The target was the copper chaperone PCu(A)C from Methylobacillus.

Target sequence: MKHICLSLLLLCSLHAQAEVTIVEPWVRTTAPGQKVAAGYARIVSDKDVVLVSASSSHADKVEVHEMLMDDGIMKMRPLQRLELKANTPVELKPSGAHLMLIGIKSPVKVGDAIPLTLVFEDGQAVQESVSAVFNGRAVSHQGMEHHAH

Starting minibinder sequence: PNLLAELLEFLLRQFRPEDRPKLRKAFDRFVEELKEARKTGEEEAAVNRFYRRLNKIMEGYSEKEKFIIYEKVPDVMGEYLSQ

Structure prediction before any mutation:
């Protein structure tokens, strides 16, 4: 005996989920004495979603920040919401928007596996958690990431 | 137009005015050490010594102020060392 309610629940569940891909995730290796770290990736979703929060067991907290120039001085400020349009990649990159890992538990070295969890919210206010491993990388791997300015 | 000169100009603007003489001295030392380190493949050690000197200058700075420095230095060094 099958109930119509069970079939409707399965259909709603399949329809509600966005597919979010975190492409080339990495964390920059840290300098001596550095207490914060930067996480980078390219993020693609098949549906319109908003990145509403992030966390890592390697840090006290994770925030999305963006860089801005104010009277010749580089500053940064938190982004409360990062919008992802369907099938349009969003770049988290040096000198742009990035994940700021605040209060890191230990220095980040080349090859370290830094787990992050990102929470996305769709137009129906349904939230989905996506986890990825951000590997430690030194600066020298790609020059194009430095040409954002 | 050289990358190290642009880095120094950026750093001078970011640092508090009272710390700029210390920064300039640390930067001049860094450039000298970097030139020698490139001959032997020891650039990482030269960069780490520079960070340690910067950290002493920035002891009273906020984590956000320091983070901007920690981001800019590797950006420039990655491009500089790829040449």
């Amino acid at each position: 005996m099958k109930h119509i309610c069970l079939s409707l629940l399965l259909l709603c569940s399949l329809h509600a989920q966005a597919e979010v891909t975190i492409v080339e995730p990495w964390v920059r290796t840290t300098a001596p004495g550095q207490k914060v770290a930067a996480g980078y990736a390219r993020i693609v979703s098949d549906k319109d979603v908003v990145l509403v929060s992030a966390s890592s067991s390697h840090a006290d907290k994770v925030e999305v920040h963006e860089m801005l120039m104010d009277d010749g001085i580089m500053k940064m400020r938190p982004l409360q919401r990062l919008e992802l349009k369907a099938n349009t990649p969003v770049e988290l990159k040096p000198s742009g928007a990035h994940l700021m890992l605040i209060g890191i538990k230990s220095p980040v070295k080349v090859g370290d596996a830094i787990p992050l969890t990102l929470v996305f919210e769709d137009g129906q206010a349904v939230q989905e958690s996506v986890s990825a491993v951000f590997n430690g990388r030194a600066v020298s791997h790609q020059g194009m990431e430095h040409h954002a300015h | 137009p050289n990358l190290l000169a642009e880095l120094l100009e950026f750093l001078l603007r970011q640092f508090r005015p009272e710390d700029r003489p210390k920064l300039r001295k640390a930067f001049d030392r860094f450039v000298e050490e970097l030139k020698e380190a490139r001959k032997t493949g020891e650039e990482e050690a030269a960069v780490n010594r520079f960070y340690r000197r910067l950290n002493k200058i920035m002891e009273g700075y906020s984590e956000k102020e320091k983070f901007i420095i920690y981001e800019k230095v590797p950006d420039v060094m990655g491009e500089y060392l790829s040449q």

Every structure and outcome described here came from a computational prediction, and none was measured in an experiment.

The first step made the replacement E71→S in helix 4 of the binder, where the glutamate had formed a salt bridge with target R28, made a hydrogen bond to target Y40 and rested against target M67. The variant ranked worse than the starting design, which remained the current lead. It could not be placed on the target with confidence, but a short, neutral serine probably had no way to pair with the arginine as the carboxylate had.

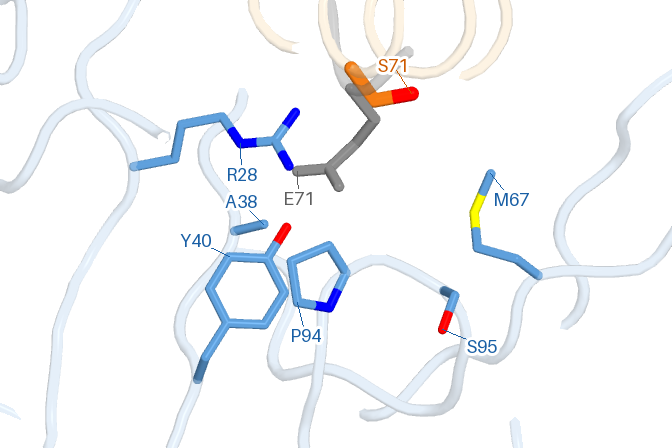
E71→S is shown with target R28, Y40 and M67, with the old side chain in gray, the new one in orange and target residues in blue. In every panel, a dashed line is a polar contact in that particular model; some don't hold up in repeat predictions, and the text doesn't count them.

Step 2 made P74→M, also in helix 4, where the proline had touched only target R28. The predicted effect was large and positive, and this design became the current lead. Binder M74 lay against R28 and extended to T30 and A31 in the adjoining target loop, while binder E71 now packed against R28 as well. A flexible, unbranched side chain may have suited this surface, and removing a mid-helix proline may also have helped.

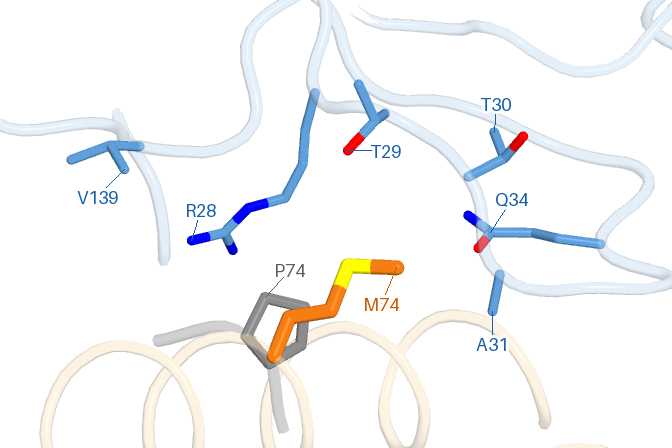
P74→M is shown beside target R28, T29, T30 and A31.

Step 3 combined F67→N + I68→L in helix 4. The phenylalanine had covered a hydrophobic patch of target V36, A38, M76 and M100, and the isoleucine had lain along the target strand carrying M74, K75 and M76. The pair came out far behind in the prediction and was dropped. No reliable arrangement of the complex emerged. A small polar amide seemed a poor match for that patch, although the change in branching at position 68 could also have contributed.

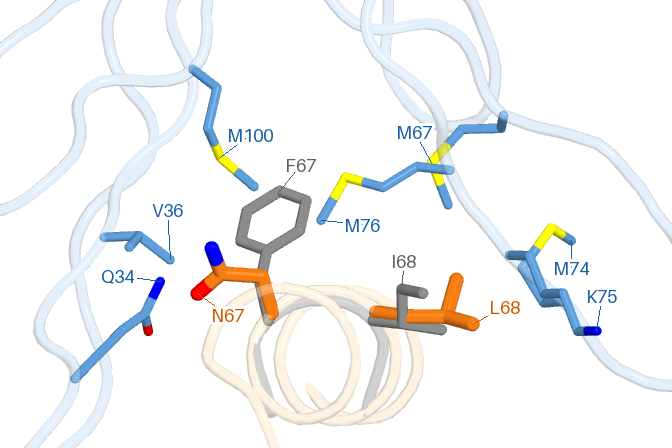
F67→N + I68→L is overlaid on the earlier pose, near target V36, M74, K75, M76 and M100.

In step 4, A26→E + G78→Y changed positions in helices 2 and 4 that had made no consistent contact with the target. The design ranked about level with the current lead, and neither replacement was kept. Binder Y78 reached target S140 and the binder shifted its position, while its E26 stayed off the interface. Here an added contact brought no net benefit.

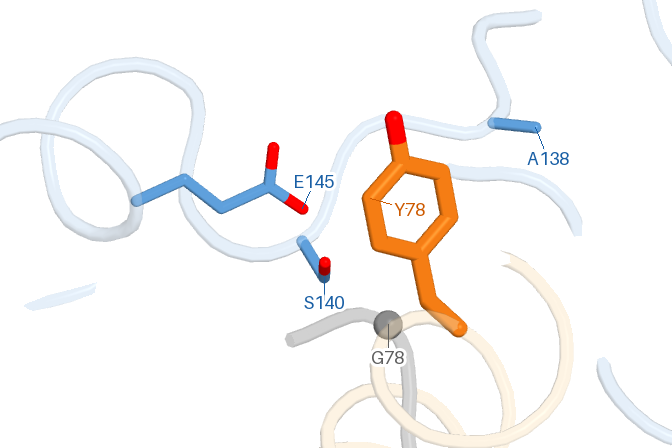
G78→Y is shown near target A138, S140 and E145.

Step 5 introduced E71→R + M74→R into helix 4. The glutamate had engaged target R28 and Y40, and the methionine had lain across target R28, T30 and A31. The calculation strongly disfavored this variant, so the current lead stood. Its placement was too uncertain to assign contacts. Charge repulsion was a plausible cause, since both arginines replaced neighbors of the positively charged R28, but their separate effects were unknown.

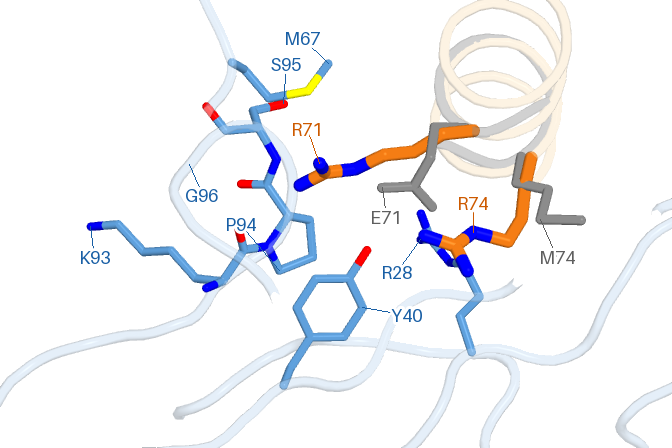
E71→R + M74→R is overlaid on the earlier pose, near target R28, Y40, M67 and P94.

Step 6 made Y51→Q in helix 3, where the tyrosine had leaned on A31 and P32 of the target loop. This design ranked far worse and was set aside. The glutamine touched A31 alone, and binder M74 lost contact with target T30 and A31. Aromatic rings often stack well on proline, so the likely loss was a broad, flat face against P32 that glutamine could not supply.

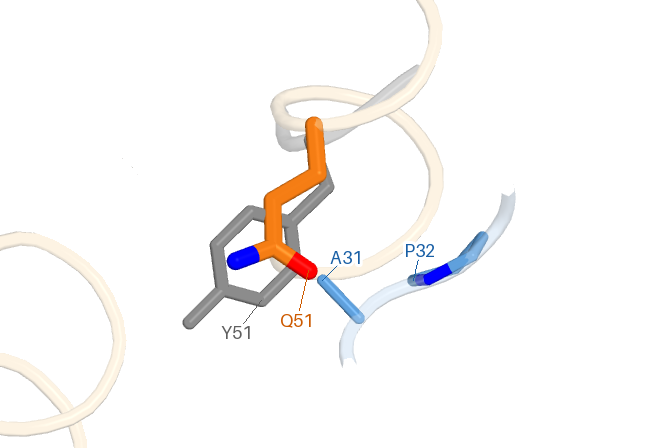
Y51→Q is shown with target A31 and P32.

Step 7 paired F10→Y + F67→R. Binder F10, in helix 1, had touched target M74, and binder F67 had occupied the patch of target V36, A38, M76 and M100. The predicted effect was strongly negative, and both replacements were discarded. The model gave no dependable binding position. Burying a charge among nonpolar side chains was the more obvious liability, though the added hydroxyl at position 10 was not tested alone.

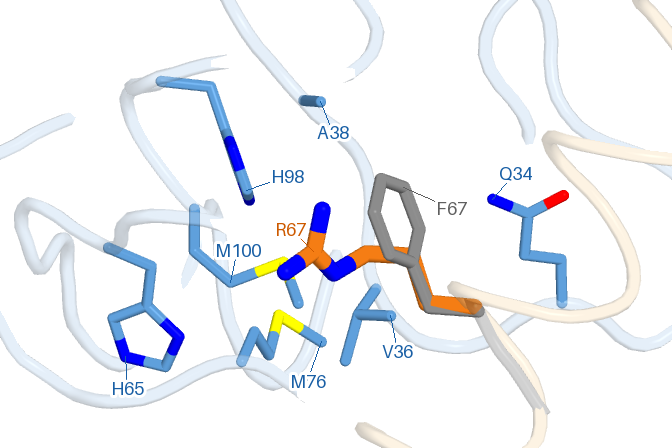
F67→R is overlaid on the earlier pose, among target V36, A38, M76 and M100.

Step 8 made F67→L + E71→Q, replacing the ring on that same hydrophobic patch and the carboxylate that had met target R28 and Y40. The variant came out far behind the current lead and was not kept. The leucine still touched target V36, M76 and M100 but missed A38. The glutamine retained the Y40 hydrogen bond and met R28 through packing and a backbone hydrogen bond, without a salt bridge. Binder K64 also gained contact with target M100. Poorer filling of the patch, the missing charge or both may have outweighed everything that was preserved.

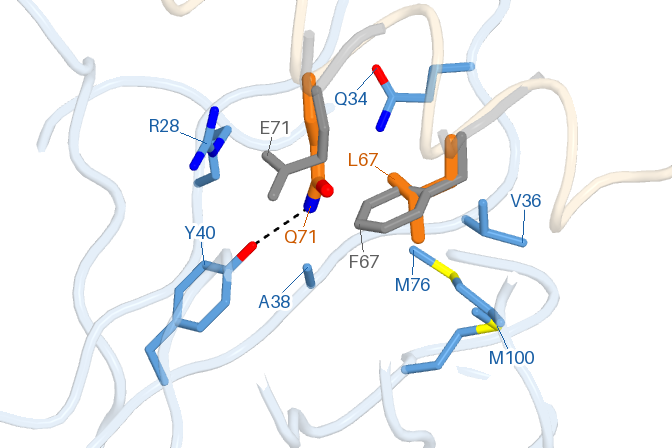
F67→L + E71→Q is shown with target R28, V36, A38, Y40, M76 and M100.

In step 9, E71→Y put an aromatic side chain where the glutamate had bridged to target R28 and hydrogen-bonded to target Y40. It was disfavored by the calculation, and the glutamate stayed. The tyrosine packed against target R28, M67, M74 and P94, with hydrogen bonds involving backbone atoms to R28 and P94, and binder M74 added target T29. As with serine, the charge was gone, and broader packing apparently could not make up for it.

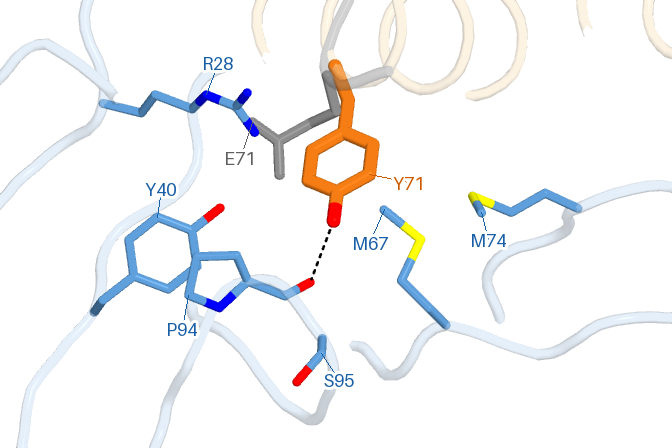
E71→Y is shown among target R28, Y40, M67, M74 and P94.

Step 10 brought V47→E + E59→K, in helix 3 and a binder loop, where neither old residue had regularly touched the target. The predicted effect was roughly neutral, leaving the current lead in place. The new side chains also stayed off the interface. Elsewhere, binder F10 reached target M69, binder F67 reached target A37, and binder Y70 hydrogen-bonded to the backbone of target G33. Binder Q14, N48 and E63 parted from target M74, P32 and K35, respectively, so gains and losses may have cancelled.

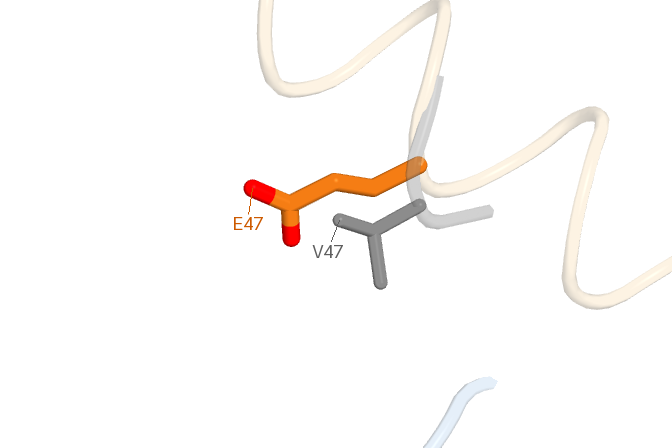
V47→E is shown with the old binder overlaid on the new pose and no target residue near enough to draw.

Step 11 tested Y51→Q + E59→G, changing the tyrosine that had rested on target A31 and P32 along with the loop glutamate that had no lasting target contact. The design ranked worse than the current lead and was dropped. Again the glutamine met only A31. Binder R52 gained contact with P32, but binder N48 lost its packing there and N55 its hydrogen bond to the P32 backbone, while binder E63 left target V36. This was consistent with a need for the ring at position 51, though the contacts did not explain why the setback was smaller than with Y51→Q alone.

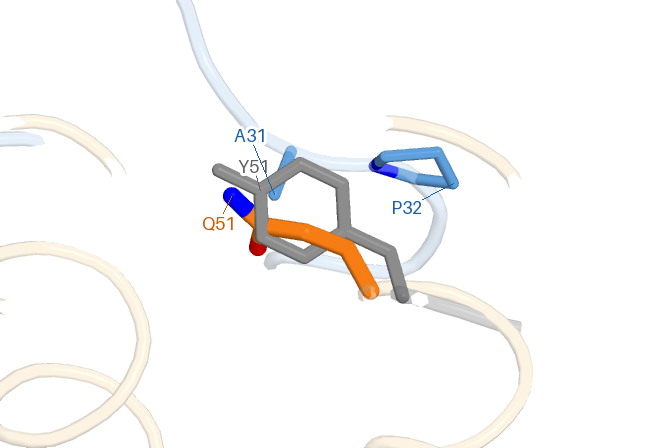
Y51→Q is shown next to target A31 and P32.

Step 12 made M74→L in the binder, whose methionine had spanned target R28, T30 and A31. The result was far behind in the prediction, so methionine was retained. Leucine touched only R28, as proline had. Since leucine is hydrophobic and forms helices readily, those properties alone seemed insufficient here, and its shorter, branched shape probably fitted less well.

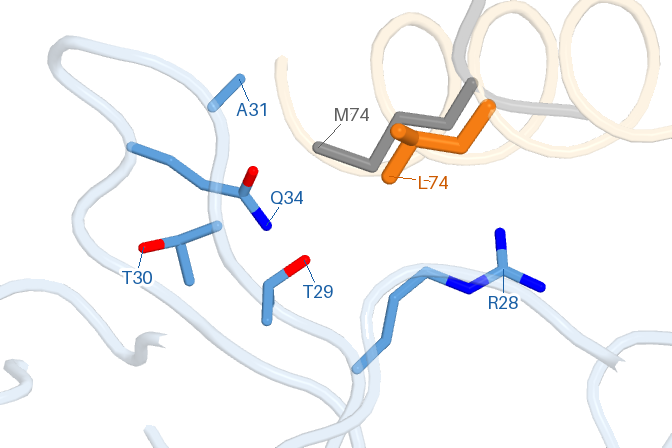
Binder M74→L is shown beside target R28, T30 and A31.

Step 13 combined R13→Q + K64→T. The arginine in helix 1 had only grazed target G72 and I73, and the lysine in helix 4 had lain against target H65 and M76. The calculation showed no real preference, and the current lead was unchanged. The glutamine hydrogen-bonded to the G72 backbone, while the threonine kept M76 but lost H65, possibly an even trade. Binder M74 also slipped off target T30 and A31, which suggested that those contacts were not the whole reason for its value.

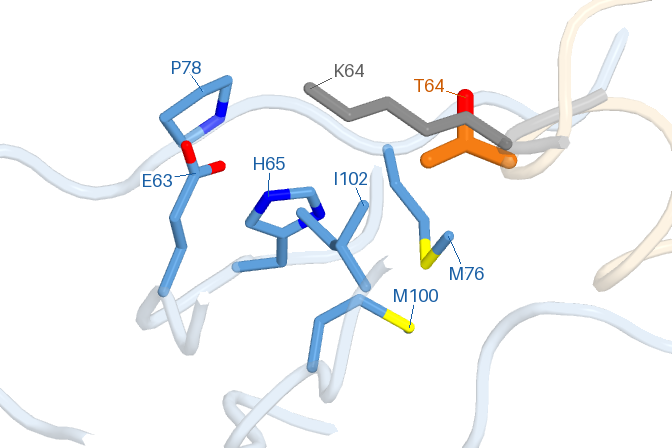
K64→T is shown with target H65, M76, M100 and I102.

In step 14, Y70→S + E71→W altered neighbors in helix 4. The tyrosine had packed against target A31 and Q34, and the glutamate had paired with target R28 and Y40. The variant ranked far worse and was not carried forward. With no trustworthy model of the complex, the cause could only be inferred: lost cover over the target loop, a bulky neutral ring in place of the salt bridge, or both.

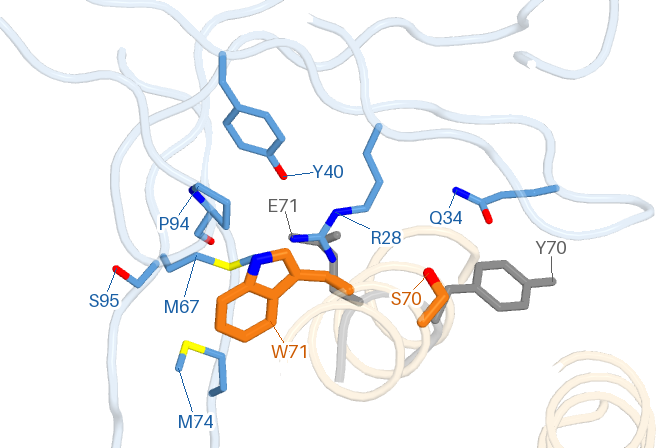
Y70→S + E71→W is shown near target R28, Q34, Y40 and M67.

Step 15 made Y70→G alone, removing the side chain that had rested on target A31 and Q34. The predicted effect was large and negative, and the tyrosine was kept. The binder's position was again uncertain. The ring probably helped seat helix 4 against the target loop, although glycine could also have weakened the helix itself.

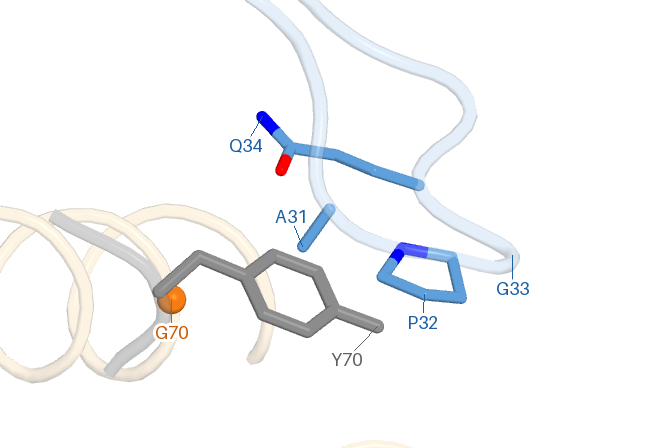
Y70→G is shown beside target A31, P32, G33 and Q34.

Step 16 joined F67→N + E71→W, at the positions that had respectively covered target V36, A38, M76 and M100 and engaged target R28 and Y40. This combination was heavily disfavored by the calculation and was discarded. No contacts could be read with confidence. Each replacement had appeared only in pairs, so neither could be singled out, but the design plausibly lacked both a hydrophobic anchor and a charge partner for R28.

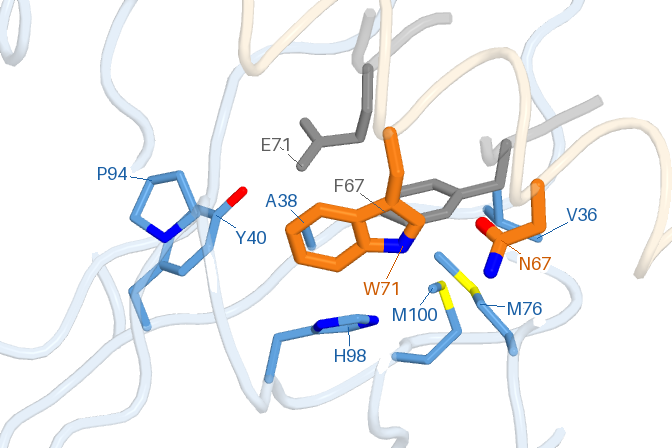
F67→N + E71→W is shown with target V36, A38, Y40, M76 and M100.

Step 17 made F10→M + N48→F. The phenylalanine in helix 1 had touched target M74, and the asparagine in helix 3 had touched target P32. The pair came out ahead in the prediction, and both replacements entered the current lead. Binder F48 packed against P32, binder M10 made no consistent target contact, and binder E71 lost its hydrogen bond to target Y40. Another ring against the proline was a reasonable explanation, but the step did not separate it from any effect of M10.

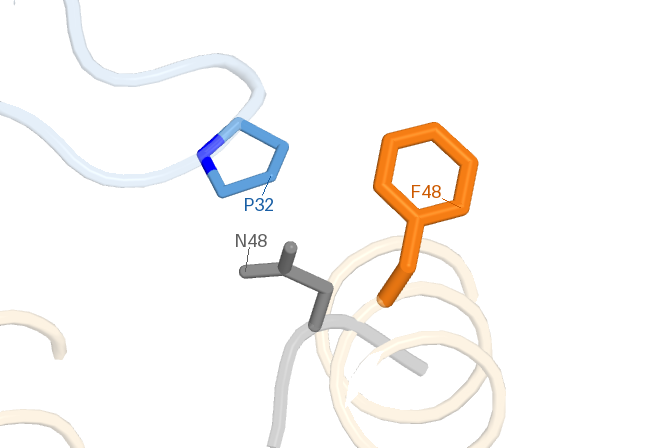
N48→F is shown with target P32.

Step 18 introduced L8→R + K64→F. The leucine in helix 1 had stayed off the interface, while the lysine had lain on target H65 and M76. The design ranked better and became the current lead. Binder F64 kept both partners and reached target M100 and I102, binder I68 gained contact with M76, and R8 found no regular partner on the target. The new ring likely extended the hydrophobic cover beside binder F67, though a contribution from R8 could not be excluded.

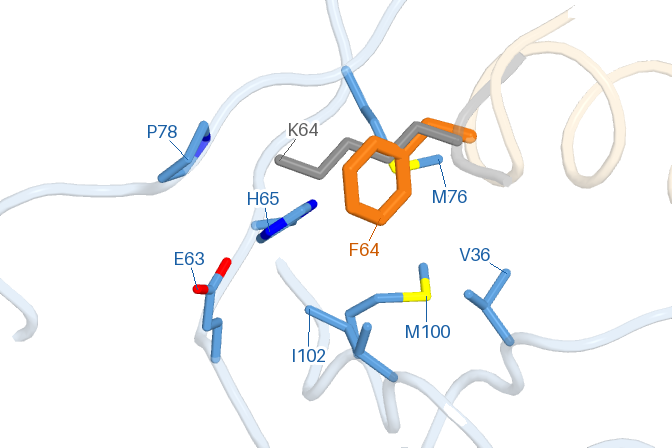
K64→F is shown among target H65, M76, M100 and I102.

The best design overall was that of step 18, which carried L8→R + F10→M + N48→F + K64→F + P74→M. It ranked far better than the starting design, and its interface was predicted with confidence.

Final minibinder sequence: PNLLAELREMLLRQFRPEDRPKLRKAFDRFVEELKEARKTGEEEAAVFRFYRRLNKIMEGYSEFEKFIIYEKVMDVMGEYLSQ

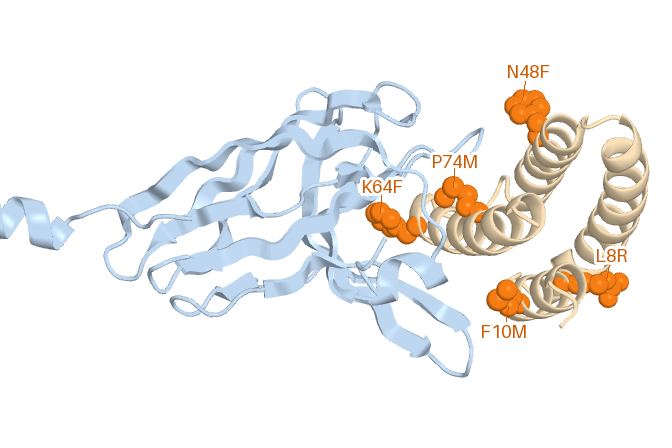
The final complex is shown with the target in pale blue, the binder in pale orange and the side chains that differ from the start as orange spheres.

Taken together, the predictions favored a binder whose helix 4 laid large nonpolar side chains across the target's strands. Binder F67 covered target V36, A38, M76 and M100, and binder I68 lay on target M67, M74, K75 and M76. Binder F64, introduced as half of a pair, extended that surface to target I102. Around target R28, the preference was for glutamate at binder position 71 and methionine at 74, with a further salt bridge from binder D75, which was never varied. The charge on E71 appeared to matter more than its hydrogen bond to target Y40, which the best design lacked. Methionine's advantage was not fully explained by contacts, since in that design it touched only R28.

Along the target loop from A31 to Q34, the predictions favored aromatic rings: binder Y51, Y70 and, less certainly, F48, with binder N55 hydrogen-bonding to the backbone of target P32. They disfavored removing the charge at binder position 71, putting leucine at 74, or stripping the ring from 51 or 70. Arginines at both 71 and 74 also ranked far worse, as did every pair that replaced F67. Pairs confined to positions off the interface changed little, and extra packing did not compensate in the predictions for losing the glutamate beside target R28.